The target was a bacterial nicotinamide-nucleotide adenylyltransferase.

Target sequence: MANKFTCLFPGRFQPFHNGHMLVVKGMAKLCGKLVVAIGSSDKSGTPENPFTAEERRDMIQRALQGEDIIPAFDVTFIMVPDMDSDEAWAKAVLEAAGGEVHQVWTGNPATKAPFLALGKEVKDIKEVPGVSATGVRAKMKEGGDWKAKVPDEVAATISALNGVERVKGNG

Starting minibinder sequence: MSEEEEFFRRMADELERFFEERLGRRVRAHLFREKGLYLAILEDADSGDILAIIFVDEDDFERILEEFQ

Folding the sequences together gives this model.
């Protein structure tokens, strides 16, 4: 059955990892259109936020191209900076999306609440065991096997950017 | 059909049966894999409503079924 819903996937994506990729694969099968909302778009150059919003968009786009999701499936990227409140942020996301958003897919309670308050259906993603962006950055910092935790295209982009040095505070 | 595809089909069938019995709805399970991670998305087969989005590994599969008993 074809699903005509526009689905929103919000996150920082610092970096996009294998858990995110699985969610997007599911969204590509079950949604009519995907809006990827890159949050904290005004943050970069620190160990906690090593990559610019444009670098993060490039990583995600390359990963989805590698899976033949882009351009076959309608994917739009929006970038939204930090705001004074979660409510203001959620409103800004919906404005930037530019069209109707039917479902928000998230595992973050801080994201779920304001979108519910704005009348959006929220699909709760149950915890991603063993993979988180914080965990990936920790492995990068300590010299662990972080490439195994992200799509190959993301690993290649991080390597080309010397991204490990950014996470260590040297970039 | 590969052994991995056969495994996924059987797991999807089990999830569908389990949730159909518990929810009284027709359920379609979609399974996805990425570098050792698995995702199950359970859909109401009639309405298209997304009933659950769950990360799963082989050991957690039995635990998930027990939690819905």
């Amino acid at each position: 059955m074809a699903n005509k819903f526009t689905c929103l996937f919000p996150g920082r994506f610092q970096p996009f990892h294998n858990g995110h990729m699985l969610v997007v694969k599911g969204m590509a099968k079950l949604c009519g259109k995907l809006v990827v909302a890159i949050g904290s778009s005004d943050k970069s150059g620190t160990p906690e936020n090593p990559f610019t919003a444009e670098e993060r968009r490039d990583m995600i786009q390359r990963a989805l191209q590698g899976e033949d999701i882009i351009p076959a499936f309608d994917v739009t990227f929006i970038m939204v900076p930090d705001m004074d409140s979660d409510e203001a942020w959620a409103k800004a996301v919906l404005e930037a999306a530019g069209g109707e958003v039917h479902q928000v897919w998230t595992g973050n309670p801080a994201t779920k609440a304001p979108f519910l308050a704005l009348g959006k259906e929220v699909k709760d993603i149950k915890e991603v065991p063993g993979v988180s962006a914080t965990g990936v950055r920790a492995k990068m910092k300590e010299g662990g096997d972080w490439k195994a935790k992200v799509p190959d295209e993301v690993a290649a982009t991080i390597s080309a950017l010397n991204g490990v040095e950014r996470v260590k505070g040297n970039g | 059909m590969s052994e991995e595809e056969e495994f996924f089909r059987r797991m999807a069938d089990e999830l569908e049966r389990f949730f159909e019995e518990r929810l009284g709805r027709r359920v379609r399970a979609h399974l996805f894999r990425e570098k050792g991670l698995y995702l199950a998305i359970l859909e109401d087969a009639d309405s298209g409503d997304i009933l659950a989005i769950i990360f799963v590994d082989e050991d957690d599969f039995e635990r998930i079924l027990e939690e819905f008993q």

Binding was never measured; all structures and outcomes described here are computed predictions.

The first candidate carried the binder edit Leu39Ala, and its predicted consequence for complex formation was a large loss. Leu39, on the binder's second strand, had rested against Leu22 in a target helix. With alanine there, the binder could not be placed reliably, which suggests that a methyl group was too short to sustain an important hydrophobic contact. The starting design remained the running best.

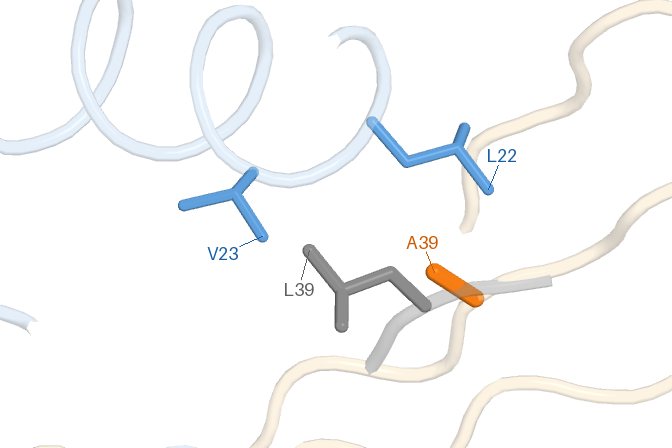
Leu39Ala beside target Leu22 and Val23, with the old side chain in gray, the new one in orange and target residues in blue. Here and below, any dashes link polar atoms that lie close in one sampled model; the text follows the consensus of the predictions, so the two can differ.

For the Ile50Val variant, predicted affinity held about steady, and the edit was not kept. This binder loop residue retained its contact and backbone hydrogen bond with target Lys123, but the shorter valine no longer reached target Leu30. That particular contact appeared dispensable.

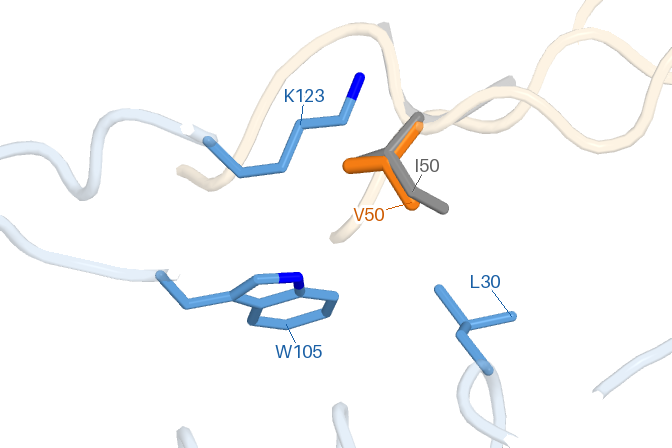
Ile50Val with target Leu30, Trp105 and Lys123.

Against the running best, the computed binding outcome for His30Leu + Phe32Tyr + Ile41Ser + Ile53Val was a large loss. The original residues, spread over three binder strands, had covered target Lys25, Gly26, Lys29, Leu30, Trp105 and Ile125. No dependable complex emerged for the variant. Shrinking both isoleucines beside target Trp105, and making one polar, plausibly eroded a hydrophobic patch, although no edit was tested separately.

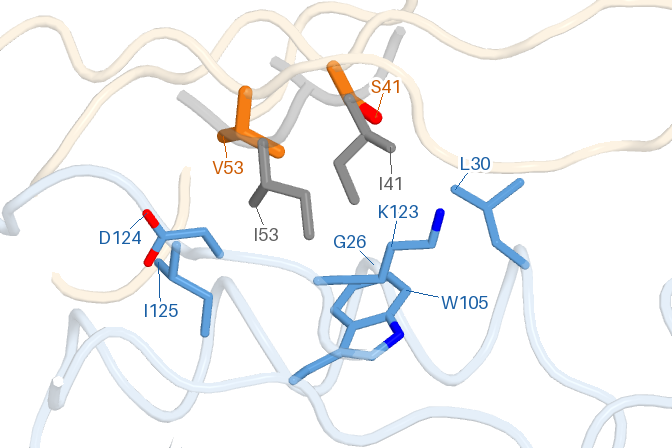
Ile53Val and Ile41Ser, laid onto the earlier design's pose, near target Gly26, Leu30, Trp105 and Ile125.

Glu34Leu brought a predicted gain in complex formation and became part of the running best. On the binder's first strand, glutamate had formed a salt bridge with target Lys25, but it also lay near the like-charged target Glu67. Leucine kept the contacts with target Asn18, Met21 and Leu22. Elsewhere, binder His30 gained a hydrogen bond to target Lys29, and binder Arg33 lost its backbone hydrogen bond to target Lys25. Relief of repulsion and a better match to nonpolar neighbours probably outweighed the lost salt bridge.

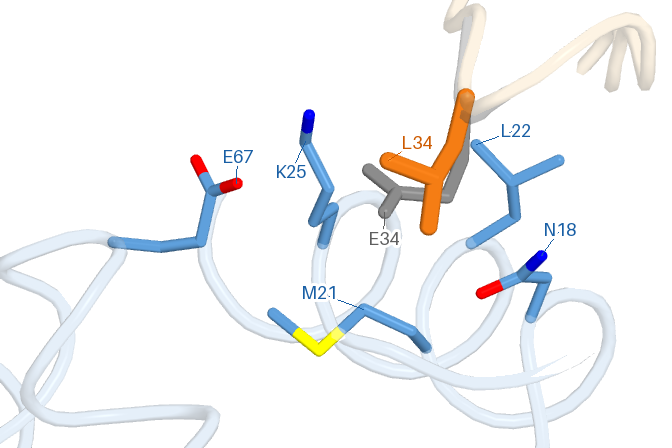
Glu34Leu among target Asn18, Met21, Leu22, Lys25 and Glu67.

For the Leu39Ala + Ile53Lys + Phe55Leu variant, modelled affinity declined steeply. Binder Ile53 and Phe55 had paired the third strand with the backbone of target Lys126 while covering nonpolar target residues, including Trp105, Ile125 and Val23. The variant's position was uncertain. A charge at position 53 may have suited this surface poorly, but Leu39Ala had already been damaging alone and could have sufficed.

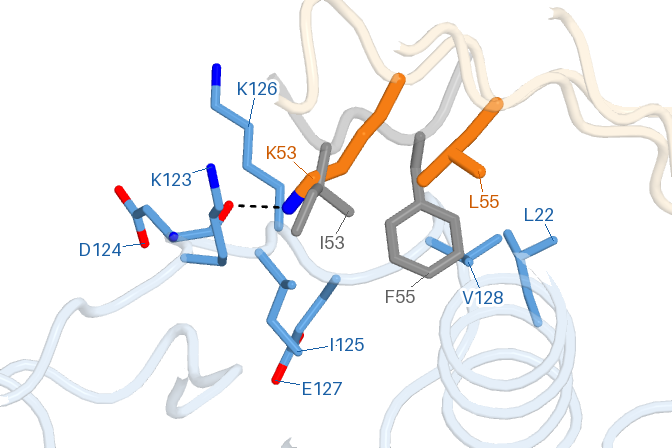
Phe55Leu and Ile53Lys with target Leu22 and the stretch from Lys123 to Val128.

The predicted binding outcome for Leu39Ala alone, now made in the running best containing Leu34, was a large loss. Once more, shortening the side chain that met target Leu22 left no trustworthy binding arrangement. Binder Leu34 touched the same target residue but evidently could not stand in for Leu39.

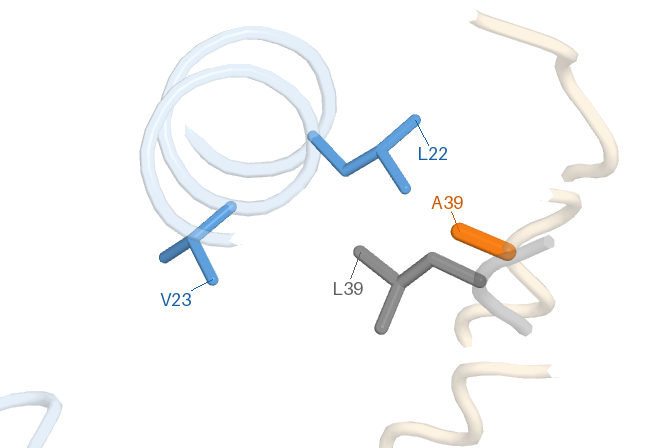
Leu39Ala next to target Leu22 and Val23.

Arg33Tyr + Ile50Val + Ile54Ser made essentially no difference to predicted complex formation and was not carried forward. Binder position 33 only grazed target Leu22 and Lys25 with either side chain. Val50 held on to target Lys123 and touched Trp105 in place of Leu30, while Ser54 largely withdrew from target Lys126. The hydrogen bond from binder His30 to target Lys29 also disappeared, as did the contact of binder Phe55 with target Glu127. These interactions were either minor or offset by other changes.

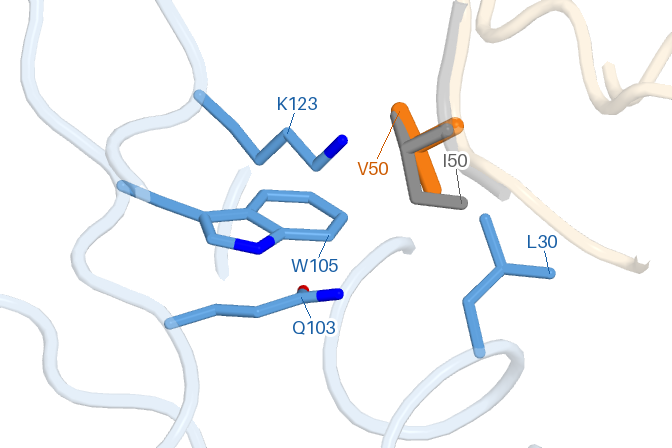
Ile50Val with target Leu30, Gln103, Trp105 and Lys123.

For the Phe32Leu + Leu34Thr + Lys35Leu + Phe55Leu variant, expected affinity fell sharply. Binder Lys35 had hydrogen-bonded to the backbones of target Lys147 and Val150 and formed a salt bridge with Asp152; leucine merely touched target Ala148. Binder Leu32 lost target Gly26, and Thr34 lost target Met21. Leu55 gave up target Val23 and Ile125, although it reached Val131 and added a backbone hydrogen bond with Val128. Removal of the polar anchor and thinner coverage of the helix may both have contributed.

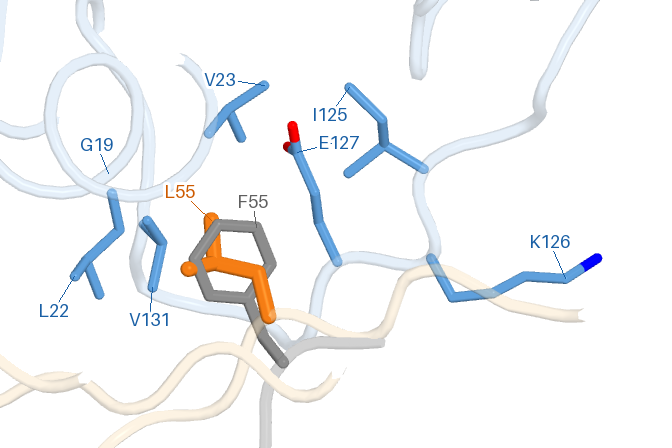
Phe55Leu among target Gly19, Leu22, Val23, Ile125, Glu127 and Val131.

Relative to the running best, the computed binding outcome for Arg33Lys + Leu34Ala + Leu37Gln + Tyr38Asn was a large loss. Binder positions 33 and 38 had made little contact, whereas Leu34 and Leu37 together covered target Asn18, Met21, Leu22 and Val131. The candidate had no well-defined placement. Exchanging those leucines for a small residue and a polar one was a likely cause, though not an isolated one.

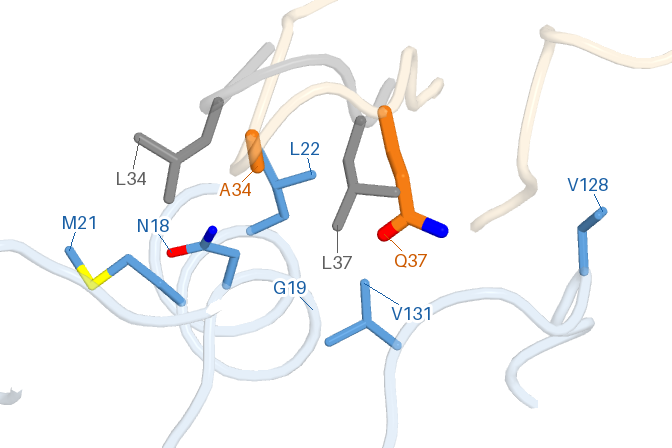
Leu34Ala and Leu37Gln, laid onto the earlier design's pose, near target Asn18, Met21, Leu22 and Val131.

Leu34Tyr + Lys35Pro + Ile54Val + Phe55Tyr produced a large loss in predicted complex formation. Binder Tyr34 extended to target Glu67 and Pro151, and Tyr55 hydrogen-bonded to the backbone of target Gly19. However, Tyr55 no longer paired with the backbone of target Lys126, which Val54 scarcely reached, and Pro35 made none of the lysine's polar bonds. Binder Asp49 also lost its salt bridge with target Lys123. The new contacts apparently could not repay those surrendered.

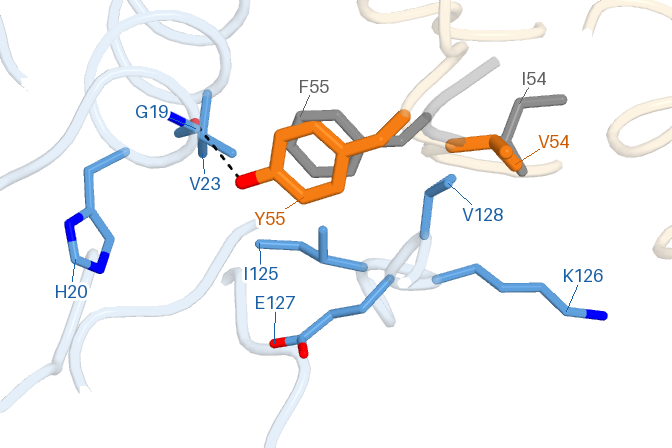
Phe55Tyr and Ile54Val with target Gly19, Val23 and Ile125 through Val128.

For the Leu39Asp variant, predicted affinity dropped greatly. Aspartate replaced the side chain that had lain against target Leu22, and no reliable complex was obtained. Burying a carboxylate is costly, but uncharged alanine had also fared badly, so the simplest reading was that this position needed nonpolar bulk.

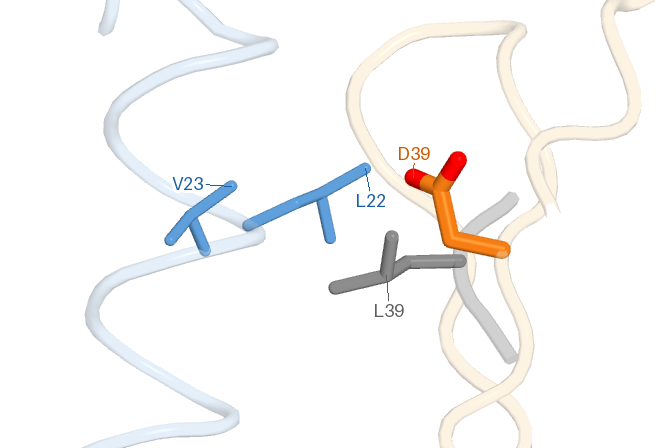
Leu39Asp, laid onto the earlier design's pose, beside target Leu22 and Val23.

The modelled binding outcome for Arg33Tyr + Phe55Ile + Leu65Met was a gain over the running best, and all three edits were carried forward. Binder Ile55 kept contact with target Gly19, Ile125 and Glu127, relinquished Leu22 and Val23, and formed backbone hydrogen bonds with Val128 as well as Lys126. Binder Tyr33 remained marginal, and Met65, in the second helix, had no persistent target contact. A beta-branched residue favors strand geometry and may have improved the pairing, but Phe55Ile was not tested alone.

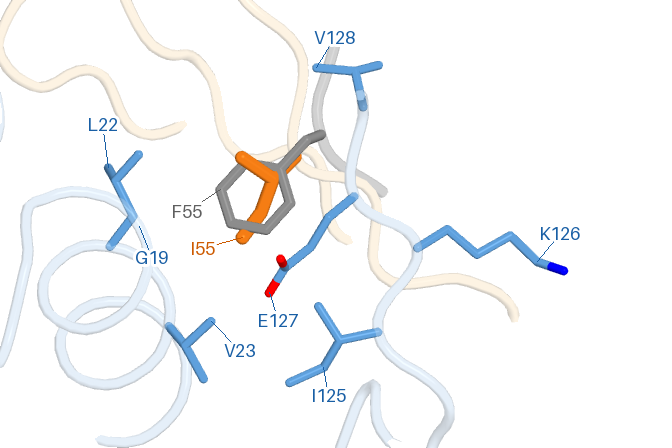
Phe55Ile among target Gly19, Leu22, Val23 and Ile125 through Val128.

Leu37Ser + Ile41Pro + Glu43Gln led to a large predicted loss in complex formation. Binder Ser37 only brushed target Leu22 and Val128, where leucine had lain against Asn18, Leu22 and Val131. Pro41 kept target Leu30 but lost Gly26 and Trp105, while position 43 stayed peripheral. Binder His30 and Asp49 also lost their polar links to target Lys29 and Lys123. Reduced hydrophobic contact probably mattered, and proline, which lacks a backbone amide hydrogen, may have disturbed the second strand.

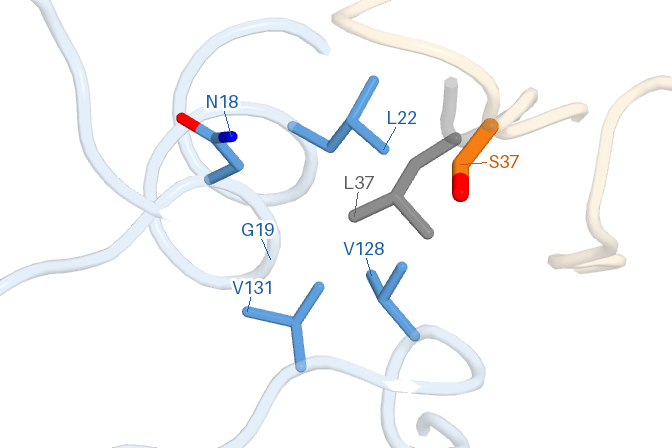
Leu37Ser near target Asn18, Gly19, Leu22, Val128 and Val131.

For the Phe8Leu + Arg10Glu + Glu43Gln + Ala52Asp variant, computed affinity improved, and it became the running best. Binder Ala52 had made no lasting target contact, whereas aspartate formed a salt bridge with target Lys126. Gln43 remained at the fringe of target Leu30, the edits in the binder's first helix made no steady contact, and binder His30 lost its hydrogen bond to target Lys29. The new charge pair was the most visible explanation, although the other edits may have contributed.

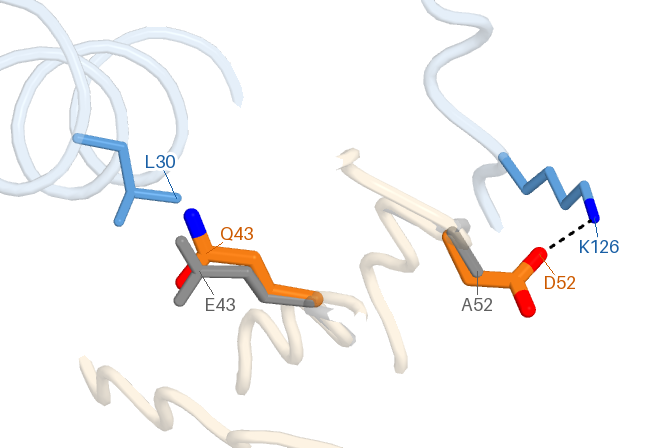
Glu43Gln and Ala52Asp with target Leu30 and Lys126.

Compared with that running best, the predicted binding outcome for Leu37Val + Tyr38Met + Ile50Leu + Val56Ile was a large loss. Binder Val37 no longer reached target Asn18, Leu50 kept its neighbours but lost the backbone hydrogen bond to target Lys123, and Ile56 hardly met target Val128. Position 38 stayed marginal, and added contacts from binder Asp52 and Ile55 to target Lys126 and Val23 did not compensate. Since these edits preserved hydrophobic character, side-chain shape probably mattered too.

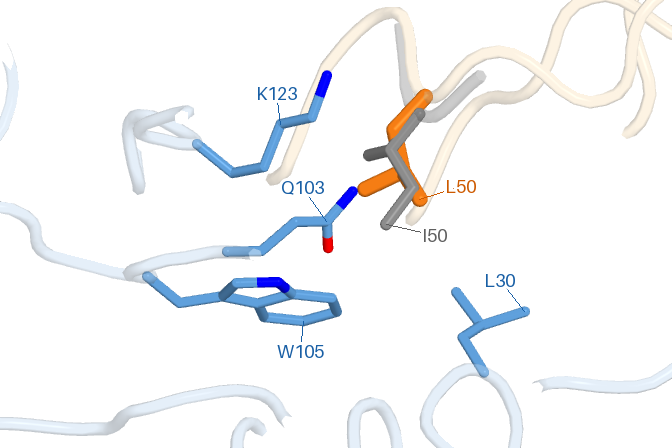
Ile50Leu with target Leu30, Gln103, Trp105 and Lys123.

Lys35Arg made no appreciable difference to predicted complex formation and was not adopted. In this binder loop, arginine preserved the salt bridge with target Asp152 and the hydrogen bond to the Val150 backbone, while losing the interactions with target Asn18 and Lys147. Either positively charged donor seemed able to serve.

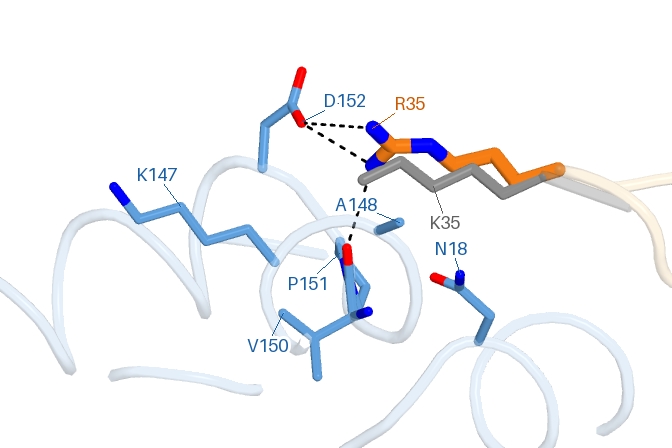
Lys35Arg near target Asn18, Lys147, Val150 and Asp152.

The best design overall carried Phe8Leu + Arg10Glu + Arg33Tyr + Glu34Leu + Glu43Gln + Ala52Asp + Phe55Ile + Leu65Met. It was predicted to bind far better than the starting design, and its interface was modelled with confidence.

Final sequence: MSEEEEFLREMADELERFFEERLGRRVRAHLFYLKGLYLAILQDADSGDILDIIIVDEDDFERIMEEFQ

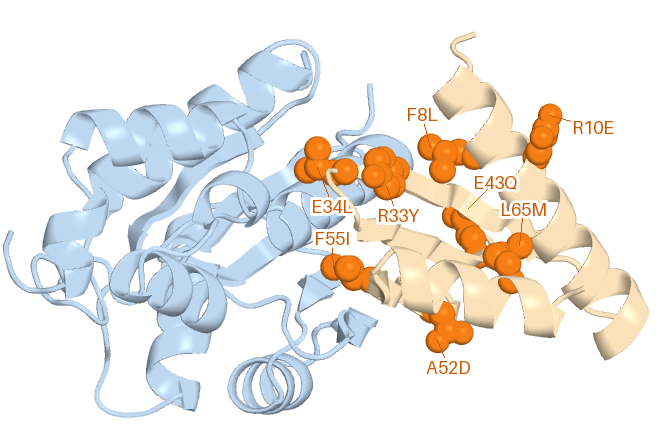
The whole final complex, with the target in pale blue, the binder in pale orange and side chains that differ from the start as orange spheres.

The predictions favored a binder that laid a hydrophobic sheet face across the target's helix and neighbouring strands. Leucines at binder positions 34, 37 and 39 gathered around target Leu22, with the clearest evidence at 34 and 39, where single edits were tested. Binder Phe32, Ile41 and Ile53 continued this surface toward target Gly26, Leu30, Trp105 and Ile125. Isoleucine at binder position 55 accompanied backbone pairing with target Lys126 and Val128, and either isoleucine or valine served at 50.

Around this core, the favored design offered complementary charges: a positive side chain at binder position 35 for target Asp152, and aspartates at 49 and 52 for target Lys123 and Lys126. The predictions argued against alanine or aspartate at binder position 39 and glutamate at 34. Less directly, through combined edits, they also disfavored smaller or polar residues at 37, 41 and 53, proline in the second strand, and removal of the positive charge at 35.